The target is a C_GCAxxG_C_C family protein from Lentisphaerota.

Target sequence (residues cited without a prefix): MNKAVELFTAVPKMHNCAQAVAAGCGADENLVKELSCCGGGKAPGGRCGALHGALLFVPPEKHEVVIREFVNAAGSESCREIKTGTPPFPCSECVRCAAELVEKYR

Starting antibody Fv (heavy chain H: and light chain L:, each numbered sequentially): VH: EVQLVESGGVLVKPGGSLKLSCAASGFTFSEYWMSWVRQTPEKRLEWVATIDQGGSSTYYTDDVKGRFTVSRDNARNNLFLQMSHLRSEDTGIYYCSRSRIITFLDFWGRGTTLTVSS VL: DIQMTQSPTSLSVSVGETVTITCRISENIDGALAWYQQKEGKSPQLLVYAADILKDGVPSRFSGSGSGTQYSLKINSLQSEDFGNYYCQHVLGDKYTFGGGTKVEIK

Modelled complex:
Amino acid sequence: MNKAVELFTAVPKMHNCAQAVAAGCGADENLVKELSCCGGGKAPGGRCGALHGALLFVPPEKHEVVIREFVNAAGSESCREIKTGTPPFPCSECVRCAAELVEKYR
Amino acid sequence: EVQLVESGGVLVKPGGSLKLSCAASGFTFSEYWMSWVRQTPEKRLEWVATIDQGGSSTYYTDDVKGRFTVSRDNARNNLFLQMSHLRSEDTGIYYCSRSRIITFLDFWGRGTTLTVSS
Amino acid sequence: DIQMTQSPTSLSVSVGETVTITCRISENIDGALAWYQQKEGKSPQLLVYAADILKDGVPSRFSGSGSGTQYSLKINSLQSEDFGNYYCQHVLGDKYTFGGGTKVEIK
């Protein structure tokens, strides 16, 4: 079901959260490679990399609703706020949530 | 074919204001992050501002925060840079450029020249 | 703050020679580096992204390499149309940084 979660949690680790979502949603090798700098809070504005990767596969007119539903689940779109929340929301659940939103809104 | 055509660059006195425009065609404008990059007379490239696909997120180099505002009109395929409190170090060729995912600028416009001089 | 040092500042070379331009970055950037070419009187054009992926339509005599904190652009068998300025670029989060440029002059 959730290929993105399988890629993100694989051992050894081969994908950051943005790469895992993109690859799980059908990105080619070049697009996955482009996202190497987008994990760990390094996406623009400190956005969750999983959310950043998901938005690549969602029409721009759906970005607002995807972000809103992601925030409802994870507590924030900010990687730092998600990780420091009470309780903190796991990165693997961010990946799952983001990939499911692509499936819903693509 | 992809085109980006900047306009609005002129001679302006220090402290002045100016709005630059960039007309986009040949691609789905709303799918791209858009950026302004300027080139100094010394040929250095300096990033100025970036705006996301929908226009909800904007980012600026520190030098221009509070003075410049980037905006876009996706219905008319236009990118804008509103500038105020212009300084001589703002002199340069202003390019608009596009990026699919922010990490690199895959197409650059023709540039428009701004000169800030007494 | 990211520091990017591009070298050499200029080169004077003959057609057919091989050119290497280097970009050193103050931090590991995980391969997130692009190269641009700017010919005289023209705007910059993307050559290479993600350190080593050649943009479609760019001649195969151009190649990118590197990892970590050091990256290179190589031009094999330089042609007369290759003169101009070359720039490296990285994005950290939402902030773009460009190298200082390398002027390649045809001898």

All structures and binding effects here are computed predictions, and experiments might show something different.

## Mutant 1: H:E31W

The CDR-H1 edit H:E31W is predicted to bind better than the starting design, and it becomes the current lead. Both glutamate and tryptophan rest against target P60. The broad indole ring probably covers the nonpolar proline ring better than a charged, flexible side chain can.

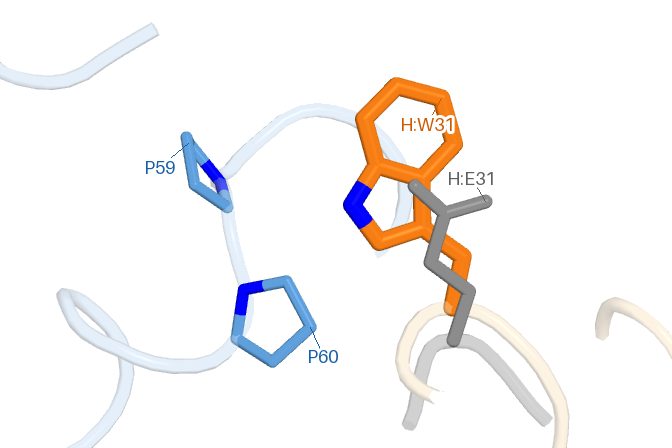
H:E31W beside target P59 and P60, with the old side chain in gray, the new one in orange and target residues in blue. The close-ups each come from a single predicted structure, whose polar contacts are dashed; the text follows the consensus of the predictions, so the two can differ.

## Mutant 2: L:A32L

Adding L:A32L in CDR-L1 is expected to reduce affinity sharply. Leucine meets C37 as alanine does, but the backbone hydrogen bonds from L:D30 to S36 and from L:G93 to K42 disappear, along with the contact between L:D94 and P44. Such scattered losses suggest that the larger side chain props the light chain away from the target.

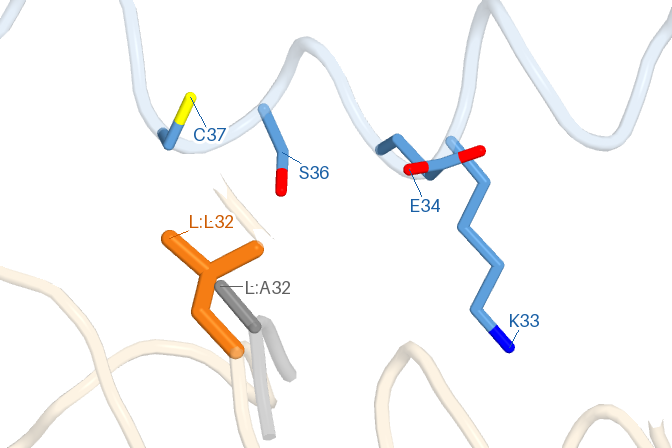
L:A32L with target K33, E34, S36 and C37.

## Mutant 3: L:A32P

At the same position, L:A32P is predicted to bind worse than the current lead. The C37 contact survives, while L:I53 loses touch with K33. Proline is compact, but it restricts the backbone and lacks an amide hydrogen, which may alter how the loop sits. Alanine stays.

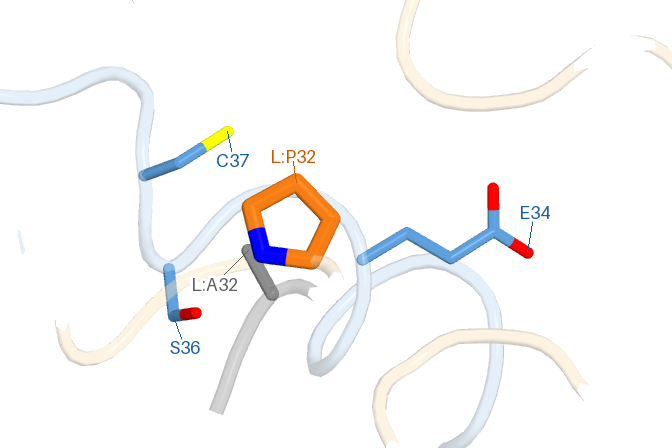
L:A32P with target E34, S36 and C37.

## Mutant 4: L:D30Q

L:D30Q, also in CDR-L1, is expected to reduce affinity. The backbone hydrogen bond to S36 persists, so the contacts do not explain the result. One possibility is that aspartate's negative charge is useful near the positive K42, even without a salt bridge.

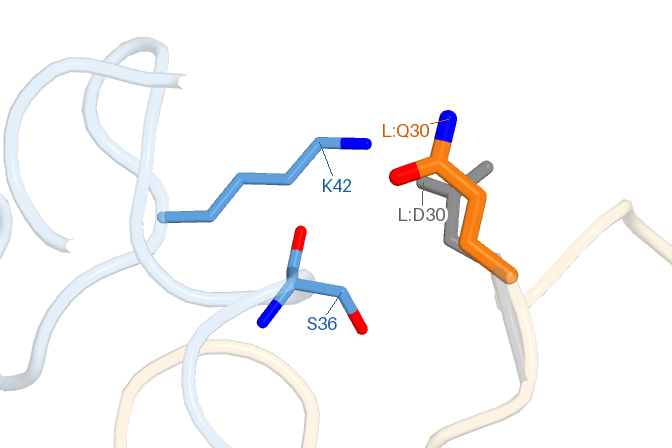
L:D30Q near target S36 and K42.

## Mutant 5: H:I101T/H:T103D

The CDR-H3 pair H:I101T/H:T103D is predicted to bind far worse. H:I101 lies against L31, E34, L35 and L56, a largely hydrophobic patch on the target's helices. Threonine gains a hydrogen bond to E34 and a backbone hydrogen bond to H52, but gives up the leucines. H:D103, like the threonine it replaces, only grazes the target, and L:D94 loses P44. Uncovering the leucines and placing a carboxylate near E34 are both plausible costs, which this mutant cannot separate.

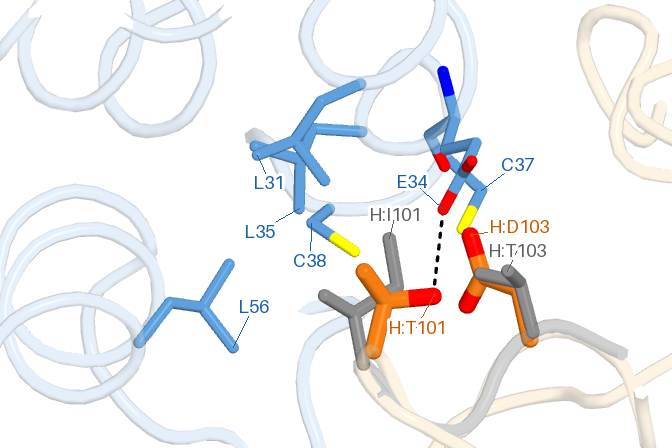
H:I101T/H:T103D among target L31, E34, L35, C37, C38 and L56.

## Mutant 6: H:F104Y/L:D30S

Combining CDR-H3 and CDR-L1 edits in H:F104Y/L:D30S is expected to reduce affinity. Tyrosine leans on E34 as phenylalanine does, and serine keeps the backbone hydrogen bond to S36, leaving no visible cause. The result is consistent with a preference for aspartate at L:30, although the added tyrosine hydroxyl could also contribute.

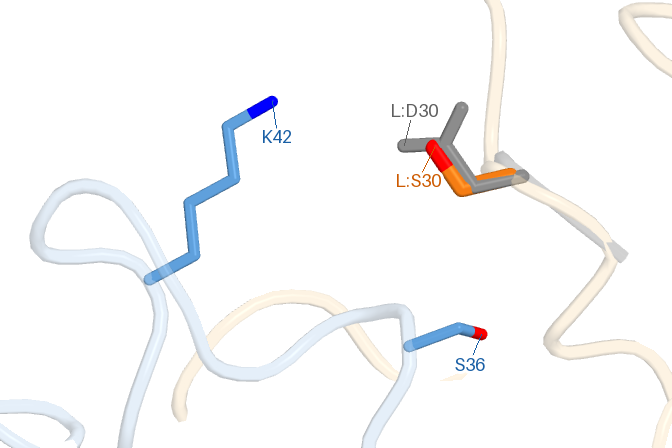
The L:D30S edit near target S36 and K42.

## Mutant 7: L:A50L

With L:A50L in CDR-L2, the antibody is predicted to bind worse. Alanine touches K33, and leucine extends to E34 as well. However, L:I53 parts from N30 and K33, and L:D30 loses its backbone hydrogen bond to S36. As at L:32, extra bulk seems to displace neighboring contacts.

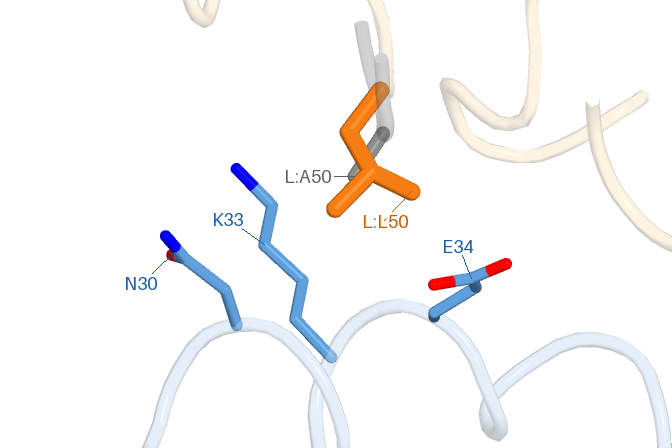
L:A50L against target N30, K33 and E34.

## Mutant 8: H:F104Q

H:F104Q in CDR-H3 is expected to leave affinity about the same. The phenyl ring's packing against E34 gives way to a hydrogen bond with the same residue, apparently an even trade. An aromatic ring therefore seems dispensable here, though the current lead keeps phenylalanine.

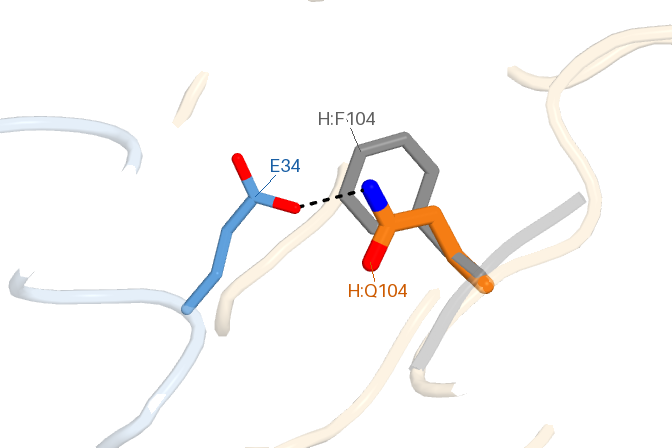
H:F104Q beside target E34.

## Mutant 9: H:I101V/L:Y49F

H:I101V/L:Y49F, which pairs a CDR-H3 edit with a framework edit, is expected to enhance affinity. Both join H:E31W in the current lead. Valine retains L31, E34, L35 and L56 and adds a backbone hydrogen bond to H52. Phenylalanine, lacking tyrosine's hydroxyl, keeps E34 and also meets N30. Nearby, H:R100 settles against L56, and H:T103 forms a hydrogen bond to the E34 backbone.

Valine resembles threonine in shape, and both permit the H52 bond, but of the two only nonpolar valine holds the leucines. A smaller hydrophobic residue may let the loop seat more closely. Neither edit is tested alone, however, so the gain belongs to the pair.

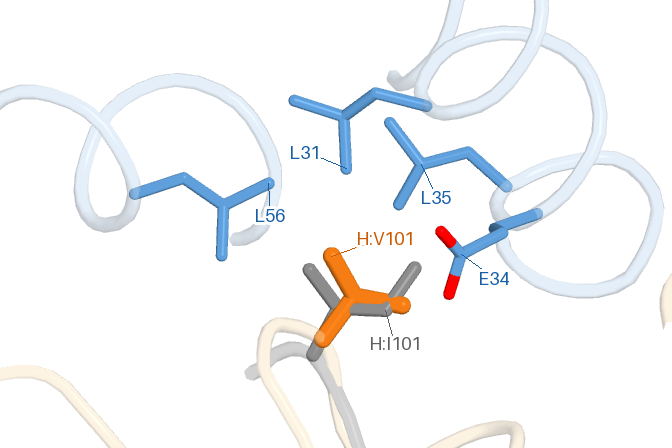
The H:I101V edit with target L31, E34, L35 and L56.

## Mutant 10: H:S57G/L:G93T

H:S57G/L:G93T is predicted to bind worse than the current lead. In CDR-H2, glycine removes only a marginal contact with R47. In CDR-L3, threonine still touches K42 but loses the backbone-to-backbone hydrogen bond that L:G93 makes with it. H:Y59 also leaves P44. The K42 bond may need a conformation that glycine adopts easily, although a looser CDR-H2 could matter too.

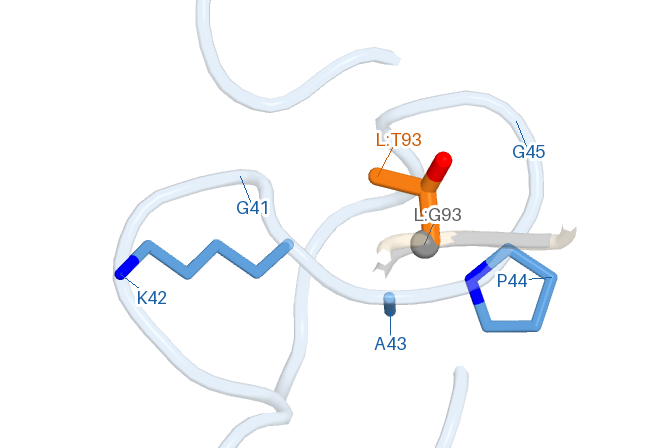
The L:G93T edit along target G41, K42, A43, P44 and G45.

## Mutant 11: H:Y59P/L:D94S

H:Y59P/L:D94S, in CDR-H2 and CDR-L3, is expected to reduce affinity greatly. Both original residues lie against P44, and neither replacement keeps a stable hold on the target. H:W31 also loses F57, V58 and P59, which it reaches in the current lead. A new salt bridge from L:D30 to K42 does not compensate. Lost packing around P44 is a likely cause, perhaps compounded by proline distorting the binder's backbone.

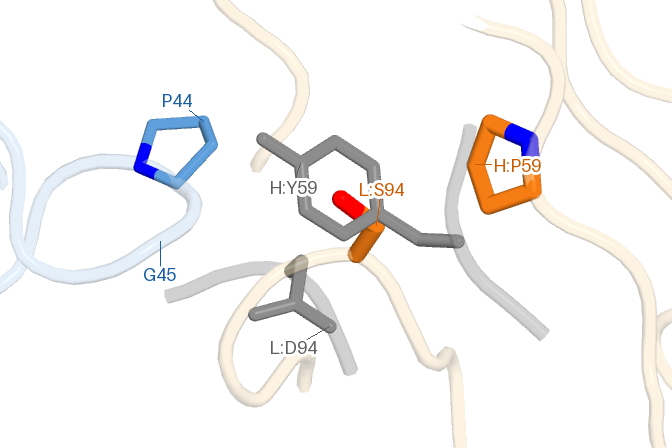
H:Y59P/L:D94S near target P44 and G45.

## Mutant 12: H:Y59M/L:H90I

The mutant H:Y59M/L:H90I is predicted to bind worse. Methionine fails to keep tyrosine's contact with P44, and isoleucine in CDR-L3 drops histidine's faint contact with C37. The binder shifts on the target, bringing H:V101 against C38 and taking H:W31 off V58, P59 and P60. A flat ring probably suits P44 best, although both replacements of H:Y59 come with a second edit.

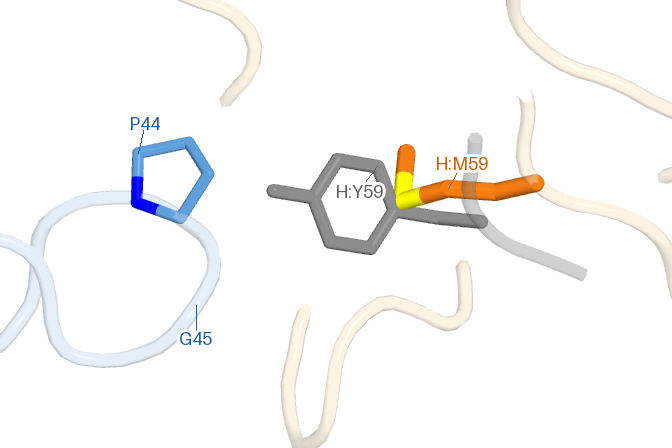
The H:Y59M edit near target P44 and G45.

## Mutant 13: L:L92W

L:L92W in CDR-L3 is expected to reduce affinity. Either side chain lies against K42, so the contacts offer no clear explanation. Leucine may already cover the lysine's hydrocarbon stem adequately, while the larger indole finds no new partner.

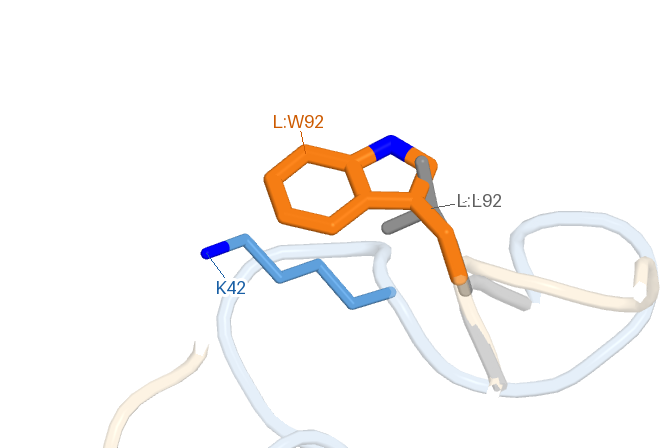
L:L92W beside target K42.

## Mutant 14: H:T103S

With H:T103S in CDR-H3, the design is predicted to bind worse. Serine preserves the hydrogen bond to the E34 backbone, so that bond does not account for the difference. Threonine's extra methyl group may fill a little space or help orient the hydroxyl.

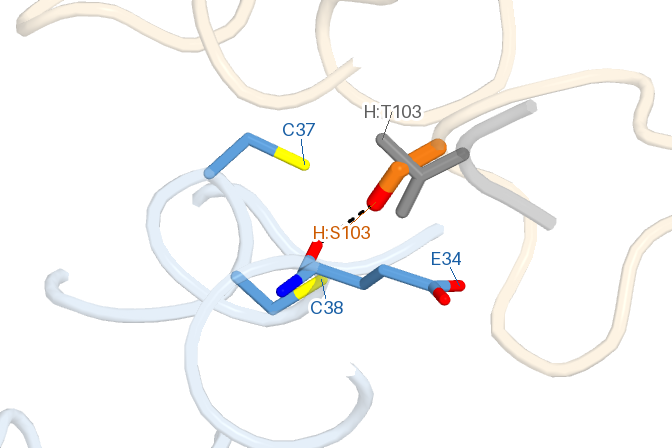
H:T103S with target E34, C37 and C38.

## Mutant 15: H:S30I/L:D52W

H:S30I/L:D52W, in CDR-H1 and CDR-L2, is expected to reduce affinity. Isoleucine turns serine's glancing contact with P60 into firm packing, but H:W31 loses that proline. Tryptophan removes the L:D52 salt bridge to K33 and finds no lasting partner. Elsewhere, H:V101 loses L31, and L:D30 trades its S36 backbone hydrogen bond for a salt bridge with K42. Competition for P60 and the lost charge pairing at K33 could each be responsible.

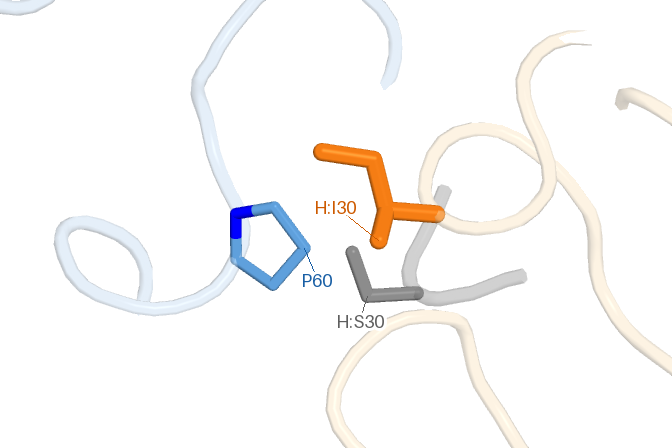
The H:S30I edit beside target P60.

## The resulting design

The best design is mutant 9, which carries H:E31W/H:I101V/L:Y49F. It is predicted to bind far better than the starting antibody, and its interface is modelled with confidence.

Final sequence: VH: EVQLVESGGVLVKPGGSLKLSCAASGFTFSWYWMSWVRQTPEKRLEWVATIDQGGSSTYYTDDVKGRFTVSRDNARNNLFLQMSHLRSEDTGIYYCSRSRVITFLDFWGRGTTLTVSS VL: DIQMTQSPTSLSVSVGETVTITCRISENIDGALAWYQQKEGKSPQLLVFAADILKDGVPSRFSGSGSGTQYSLKINSLQSEDFGNYYCQHVLGDKYTFGGGTKVEIK

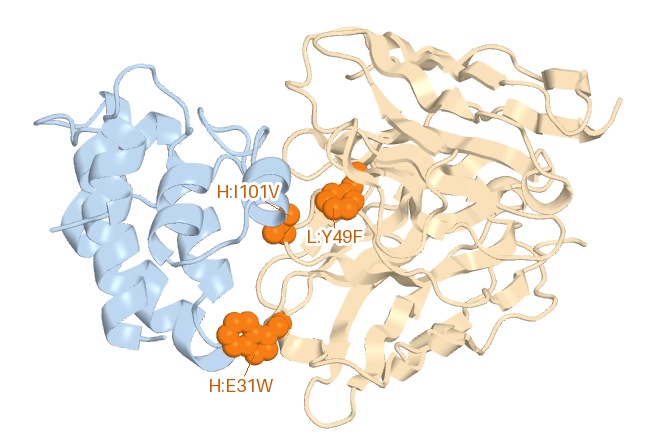
The final complex, with the target in pale blue, the binder in pale orange and the side chains of H:E31W/H:I101V/L:Y49F as orange spheres.

## What this target wants from a binder

The predictions favor nonpolar cover for the target's prolines and leucines. Tryptophan at H:31 spans F57 through P60 in the final model, and H:E31W is the only edit expected to enhance affinity when tested alone. The patch formed by L31, L35 and L56 appears to suit a branched hydrophobic residue at H:101, with valine favored in combination with L:F49. P44 is surrounded by H:W33, H:Y59, H:I102 and L:D94, and an aromatic ring at H:59 seems worth keeping.

Along the more polar stretch from K33 to S36, the models favor aspartate at L:52 to pair with K33, threonine at H:103 to bond with the E34 backbone, and aspartate at L:30. Position H:104 accepts either phenylalanine or glutamine against E34. At K42, they favor leucine at L:92 and, on evidence from a paired edit, glycine at L:93.

The changes to avoid, according to these predictions, are bulk in place of L:A32, L:A50 or L:L92, proline at L:32, and probably a polar residue facing the leucine patch. A new contact is a poor guide on its own, since several mutants gain one while giving up established packing or backbone hydrogen bonds and are predicted to bind worse.